# Nanobody substitutions against a helix-turn-helix regulator

The target is a helix-turn-helix transcriptional regulator from Microbacterium.

Target sequence: MRRAIAHIEAHAKEPLTLEDIAVASGISSRGLQHAFRRALDTTPMEYLRLVRVVGAHEALRAGVPVSVAEVARRWGFSSASRFARYHRDHYGRNPAQVARMF

Starting nanobody, numbered sequentially along the chain: EVQLQASGGGLVQAGGSLRLSCAASGRISENSITAWFRQAPGKEREFVTAIMWILGDTSYTDSVKGRFTISRDNAKNTVYLEMNSLKPEDTAVYYCATRRSFGLKGVVRENSYDYWGQGTQVTVSS

Modelled complex:
């Protein structure tokens, strides 16, 4: 469980599959899913998505010289609009409302 | 089962400060999300702030950003809300709430929270 969380957080910006996380954790994919359900009431891939939303949010809040769409792409989102929906669901604000200019 | 106790409310002049506490009993663990909501007279309950343990993530509604700070003391199983530069419009009953789910459900939605404390009154006079 702890190895899986650490691996997800370290590699959130990269393509990452359930199998990649399971291998890094030294357990089966099914065991990994069970551990996440029991500990966090979520799945490993849902946890990855949330780590990405949180990371993108922090980048926007700290101020970056790139667009919201580019920040979303850097954090592994293929759709800026889908990122915006996840961000608003989690933070109650659109990404543009949080973004800072240098 | 989780029981929450919110405390620390009171009467304060505008520009003043208060610290609210939300003490938990039972199995409020590192995988929970704790939030503060508030309800002014005649208004719907609204989201104020939340803290996630695992990611160290905090979220604030726009009207309190920069003035309020949420924090957690894991040893005491307690979440704090430091409220600074208080304004009359911050007058409300403040509720703490917690949820077990660490998923994609919106942190700002009150119906996603499983356990609620009794409120503590904050009154800010001009």
């Amino acid at each position: 469980m702890r190895r899986a969380i650490a691996h997800i957080e370290a590699h959130a910006k990269e393509p990452l599959t359930l199998e990649d996380i399971a291998v890094a954790s030294g357990i089966s994919s099914r065991g990994l899913q069970h551990a996440f359900r029991r500990a966090l009431d979520t799945t490993p891939m849902e946890y990855l998505r949330l780590v990405r939303v949180v990371g993108a949010h922090e980048a926007l809040r700290a101020g970056v010289p790139v667009s919201v769409a580019e920040v979303a792409r850097r954090w592994g989102f293929s759709s800026a609009s889908r990122f915006a929906r996840y961000h608003r669901d989690h933070y109650g604000r659109n990404p543009a409302q949080v973004a800072r200019m240098f | 089962e989780v029981q929450l106790q919110a405390s620390g409310g009171g009467l304060v002049q505008a520009g003043g400060s208060l610290r609210l506490s939300c003490a938990a009993s039972g199995r409020i663990s590192e995988n929970s999300i704790t939030a503060w909501f508030r309800q002014a007279p005649g208004k719907e309950r609204e989201f104020v702030t939340a803290i996630m343990w695992i990611l160290g993530d905090t979220s604030y509604t726009d009207s309190v950003k920069g003035r309020f700070t949420i924090s957690r003391d894991n040893a005491k199983n307690t979440v704090y809300l430091e409220m600074n530069s208080l304004k009359p419009e911050d007058t409300a009953v403040y509720y703490c709430a917690t949820r077990r789910s660490f998923g994609l459900k919106g942190v700002v939605r009150e119906n996603s929270y499983d356990y609620w404390g009794q409120g503590t009154q904050v009154t800010v006079s001009s």

All structures here are computed models, so every effect on binding is a prediction, not a measurement.

## Positions in and around CDR2

What happens if the binder's Leu55, in CDR2, changes to Pro? The substitution is predicted to be deleterious. Neither the starting nanobody nor the mutant docks convincingly, so no contact explains the drop. The starting design remains the parent sequence until a mutant scores above it.

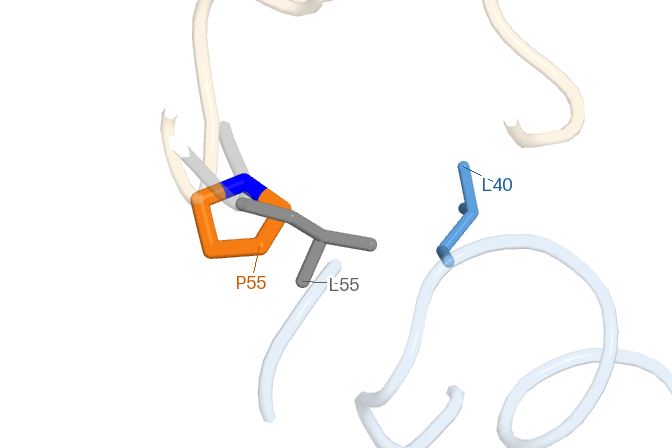
Leu55 to Pro near target Leu40, with the old binder laid onto the new pose; the old side chain is gray, the new one orange and target residues blue. Throughout, dashed lines are the polar contacts of just the one model drawn; the text follows the consensus of the predictions, so the two can differ.

How does Asp57 to His fare in the same loop? It scores below the parent sequence. A negative charge gives way to a mostly neutral ring, and the binding geometry stays uncertain.

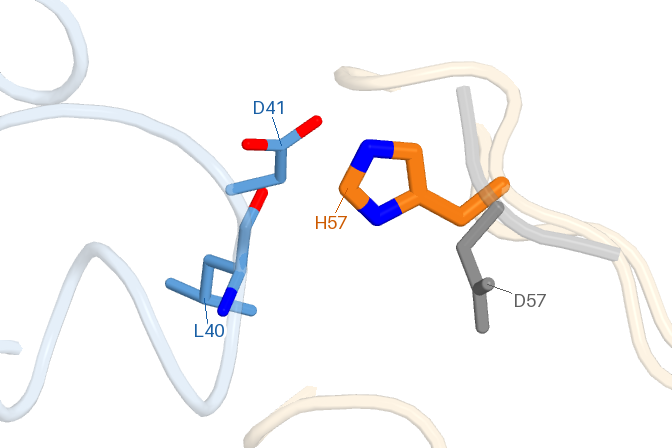
Asp57 to His near target Leu40 and Asp41, with the old binder laid onto the new pose.

Does CDR2 welcome a positive charge, with Ile54 to Lys? Predicted affinity falls. Lysine is costly to bury where a hydrophobic side chain would fit, but the models are too unsettled to show whether that applies.

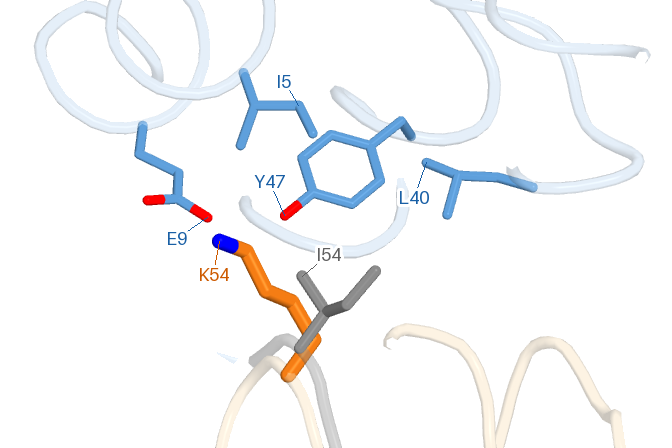
Ile54 to Lys with target Ile5, Glu9, Leu40 and Tyr47.

What about Leu55 to Phe together with Phe102 to Ile, in CDR3? The pair is predicted to be deleterious. One loop gains an aromatic ring and the other loses one, and neither substitution can be blamed separately.

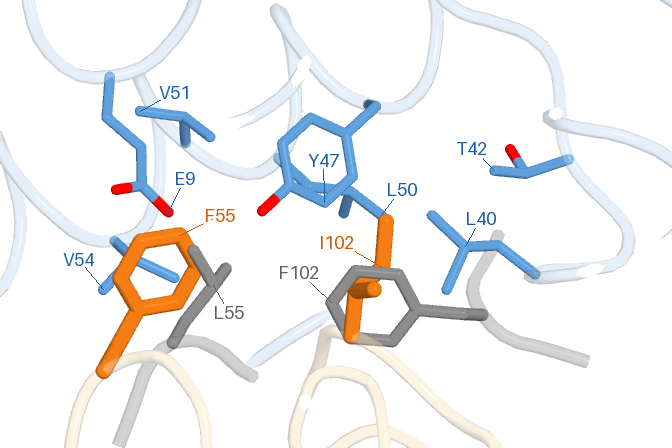
Leu55 to Phe and Phe102 to Ile, with target residues including Glu9, Leu40, Thr42 and Leu50.

Can Leu55 to Tyr and Ser59 to Arg improve CDR2? This mutant scores below the parent sequence. Both side chains grow and offer new hydrogen-bonding groups, yet no dependable interface forms.

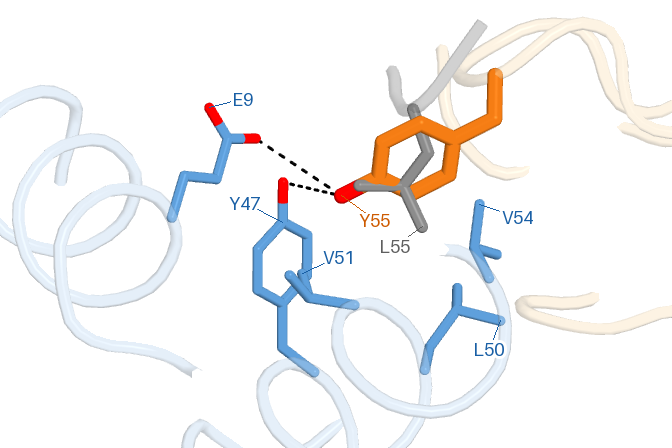
Leu55 to Tyr with target Glu9, Tyr47, Leu50, Val51 and Val54.

## Positions across the three loops

What does Leu104 to Asp do in CDR3? It is predicted to be neutral, and the parent sequence is kept. Since neither version has a reliable placement, this says little about whether an interface would tolerate charge here.

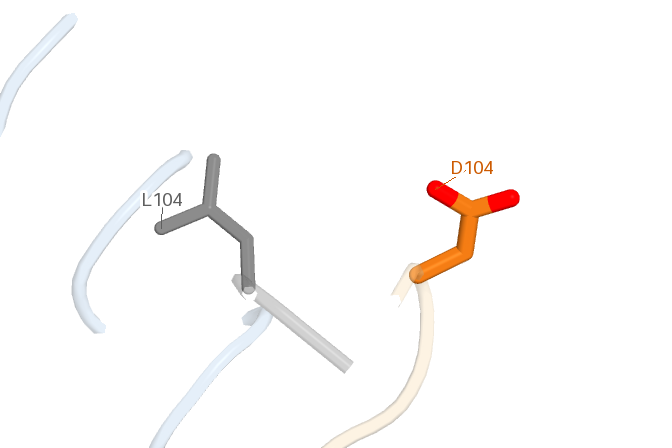
Leu104 to Asp, with the old binder laid onto the new pose and no target residue close enough to draw.

And if CDR3 stays hydrophobic, with Leu104 to Val and Val108 to Leu? Predicted affinity falls. The swap only moves bulk along the loop, and there are no trustworthy contacts to account for the loss.

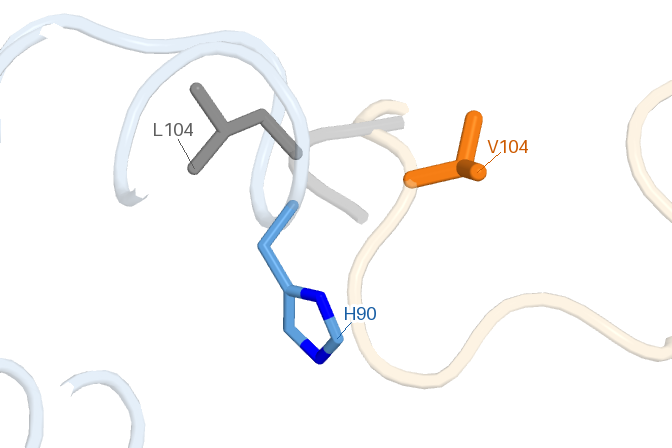
Leu104 to Val near target His90, with the old binder laid onto the new pose.

Would Leu55 to Arg and Asp57 to Glu suit CDR2? The combination is predicted to be deleterious. It adds a positive charge and lengthens an acid, while the docking remains unresolved.

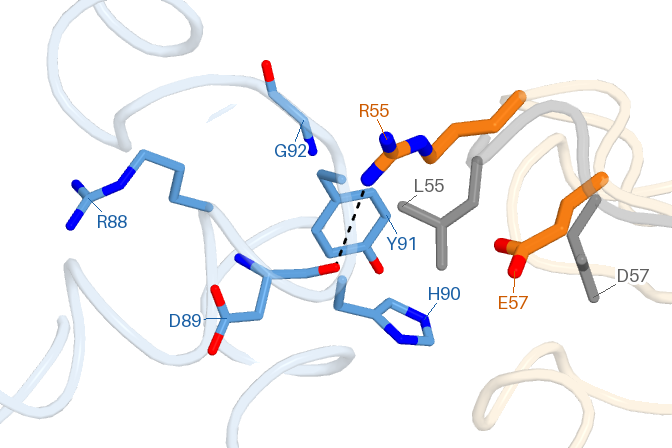
Leu55 to Arg and Asp57 to Glu near target Arg88 through Gly92, with the old binder laid onto the new pose.

What follows from trimming Ser59 to Gly in CDR2? The mutant scores below the parent sequence. Glycine removes a hydroxyl and may loosen the backbone, though the uncertain models cannot confirm a cause.

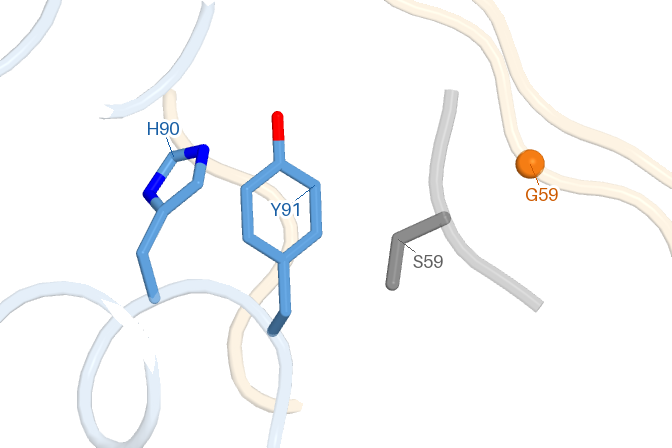
Ser59 to Gly with target His90 and Tyr91.

How does CDR3 respond to Gly103 to Glu? The predicted effect is neutral. Adding an acidic side chain leaves the nanobody without a clear binding mode, and the substitution is not kept.

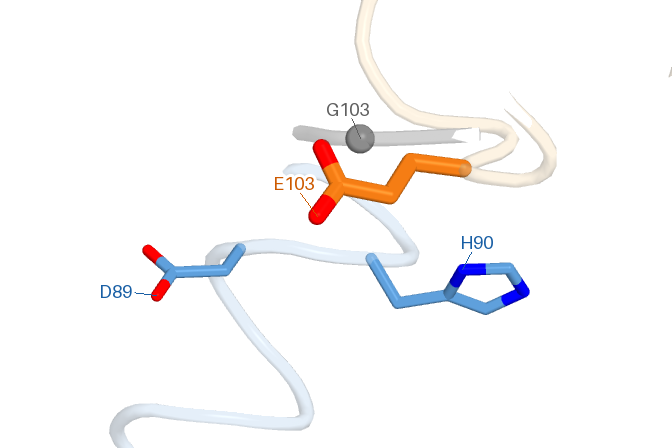
Gly103 to Glu near target Asp89 and His90, with the old binder laid onto the new pose.

Do Asn31 to Met in CDR1 and Gly106 to His in CDR3 help? Together they lower predicted affinity. A polar amide and a flexible glycine are lost at once, with no settled interface to tell their effects apart.

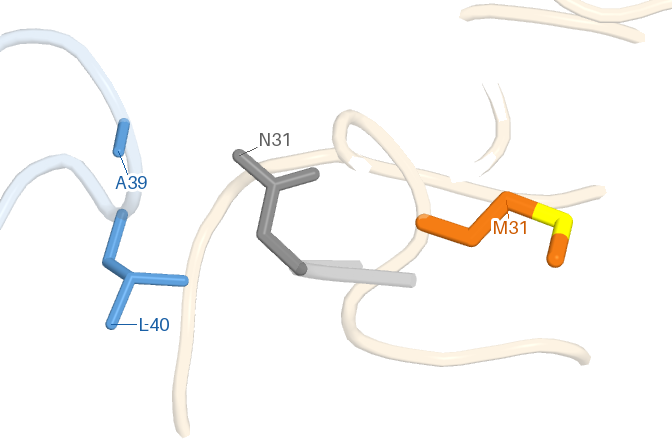
Asn31 to Met with target Ala39 and Leu40.

## The middle of CDR3

What comes of Phe102 to Tyr with Gly103 to Ser? The pair is predicted to be beneficial and becomes the parent sequence. Where there was no reliable complex, there is now a defined one. Binder Tyr102 rests against target Leu40, Thr42 and Leu50 and hydrogen-bonds to the backbone of Leu40, while its own backbone bonds to target His90. Binder Ser103 hydrogen-bonds to the backbone of target Asp89.

Each substitution adds a hydroxyl, and together they plausibly tie CDR3 to two separate stretches of the target. Neither is tested alone, so the credit belongs to the pair.

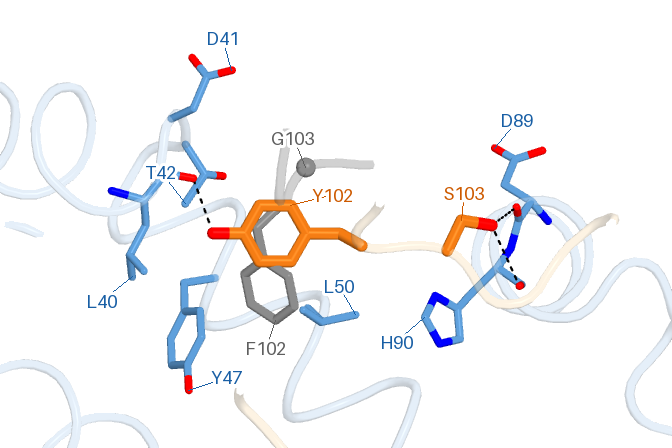
Phe102 to Tyr and Gly103 to Ser, with target residues including Leu40, Thr42, Leu50, Asp89 and His90.

Can the neighboring Leu104 change to Arg? Predicted affinity falls sharply. In the parent sequence, binder Leu104 lies against target Tyr91 and forms a backbone-to-backbone hydrogen bond with target His90. With arginine, the whole placement becomes uncertain. A long, charged side chain probably fits poorly where leucine covers the aromatic ring. The neutral result for Asp came in a parent with no defined interface to lose.

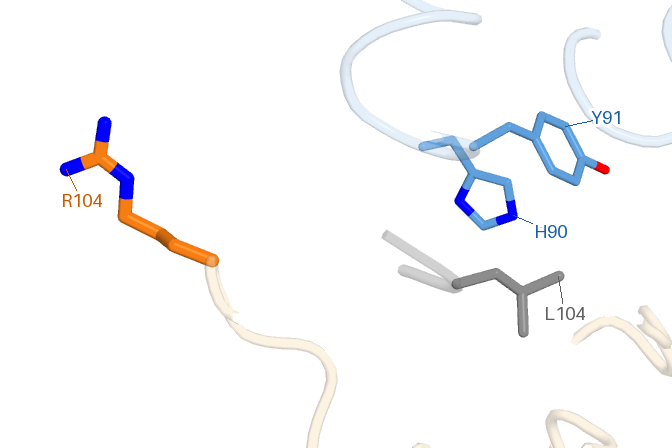
Leu104 to Arg with target His90 and Tyr91, the mutant laid onto the earlier design's pose.

What about Lys105 to Arg and Gly106 to Glu, just along the loop? This mutant scores above the parent sequence and replaces it. Binder Lys105 offered only a backbone-to-backbone hydrogen bond with target His90. Arg105 keeps that bond, adds a salt bridge to target Asp89 and packs against Asp89 and Gly92. Arginine's broad guanidinium group is well suited to pairing with a carboxylate.

Binder Glu106, like the glycine before it, makes no lasting contact. Elsewhere, binder Asn31 gains a hydrogen bond to the backbone of target Leu40, and binder Leu55 now touches target Glu9. The salt bridge is a plausible contributor, but an indirect effect of Glu106 cannot be excluded.

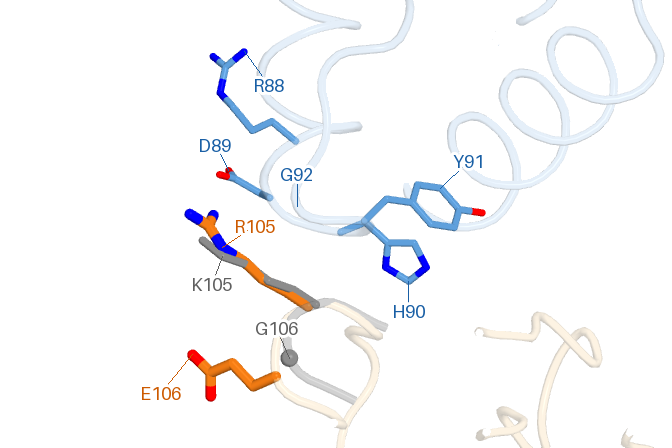
Lys105 to Arg and Gly106 to Glu, with target Arg88, Asp89, His90, Tyr91 and Gly92.

## CDR2 and CDR3 along the target's helices

How does CDR2 take Ile54 to Trp with Asp57 to Ser? The pair is predicted to be strongly deleterious, and it is discarded. In the parent sequence, binder Ile54 nestles against target Leu40 and Tyr47. Binder Asp57 packs against target Val54 and Tyr91 and hydrogen-bonds to His90 and Tyr91, despite the like charge of target Glu58 nearby.

The mutant no longer docks convincingly. Tryptophan may be too bulky for the space, or serine too short to keep the hydrogen bonds, or both. Any relief from removing the charge near Glu58 is not enough to compensate.

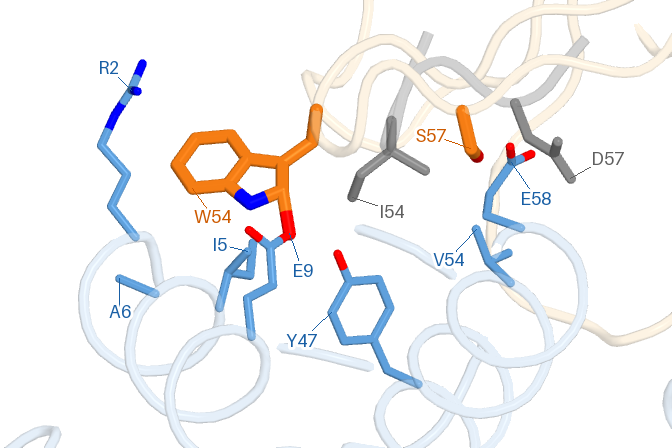
Ile54 to Trp and Asp57 to Ser, with target residues including Ile5, Glu9, Tyr47, Val54 and Glu58.

What if CDR3's Tyr102 changes to Leu? Predicted affinity rises, and the substitution is kept. Binder Leu102 gives up tyrosine's packing and hydrogen bond with target Leu40, but still lies against target Thr42 and Leu50 and keeps its backbone bond to His90. The contacts alone do not explain the gain. Leucine may simply fit this patch more comfortably, and in this parent neither the ring nor the hydroxyl appears necessary. The earlier Ile102 is no clean comparison, because it came with Phe55 and without Ser103.

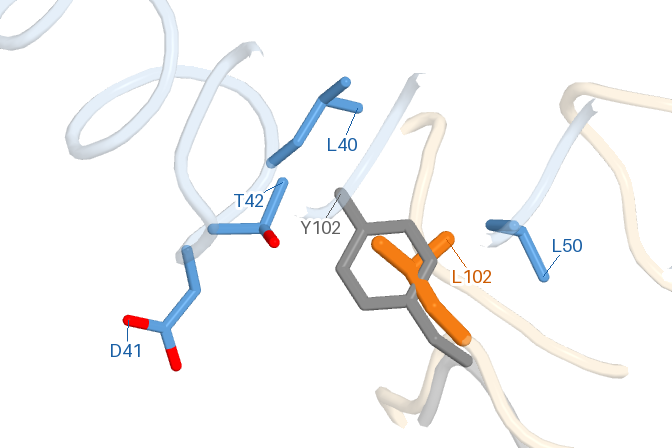
Tyr102 to Leu with target Leu40, Asp41, Thr42 and Leu50.

## The complete interface

The best design carries Phe102 to Leu, Gly103 to Ser, Lys105 to Arg and Gly106 to Glu. It scores far above the starting nanobody, and its interface is modeled with confidence.

Final sequence: EVQLQASGGGLVQAGGSLRLSCAASGRISENSITAWFRQAPGKEREFVTAIMWILGDTSYTDSVKGRFTISRDNAKNTVYLEMNSLKPEDTAVYYCATRRSLSLREVVRENSYDYWGQGTQVTVSS

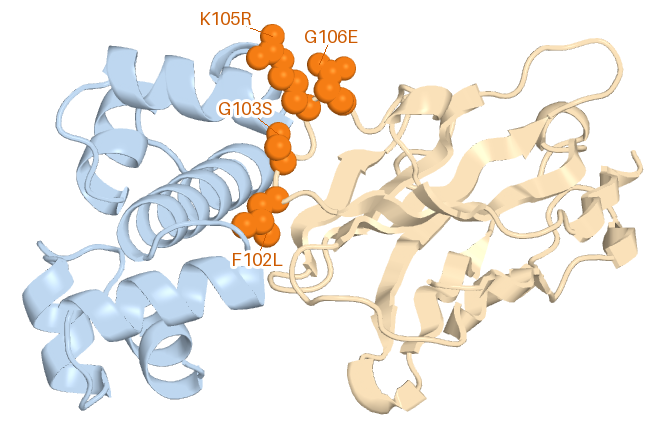
The final complex, with the target pale blue, the binder pale orange and side chains that differ from the start shown as orange spheres.

The predictions favor a CDR3 that follows the target's Asp89 to Tyr91 stretch, with the backbones of binder residues 102, 104 and 105 all hydrogen-bonding to His90. Leucine at 102 covers target Thr42 and Leu50, and a small polar serine at 103 bonds to the backbone of Asp89 and His90. Leucine at 104 meets Tyr91, and arginine at 105 pairs with Asp89.

The models also favor retaining the original CDR2, with medium-sized hydrophobic side chains and one acid. Binder Met52 lies against target His90, Ile54 against Leu40 and Tyr47, and Leu55 against Glu9, Leu50 and Val51. Binder Asp57 hydrogen-bonds to target His90 and Tyr91, while Asn31 in CDR1 bonds to the backbone of target Leu40.

The clearest things the predictions disfavor are arginine at binder position 104 and the combination of tryptophan at 54 with serine at 57. Every replacement of Leu55 also scores lower, though all are tried before a defined interface exists, and most alongside a second substitution.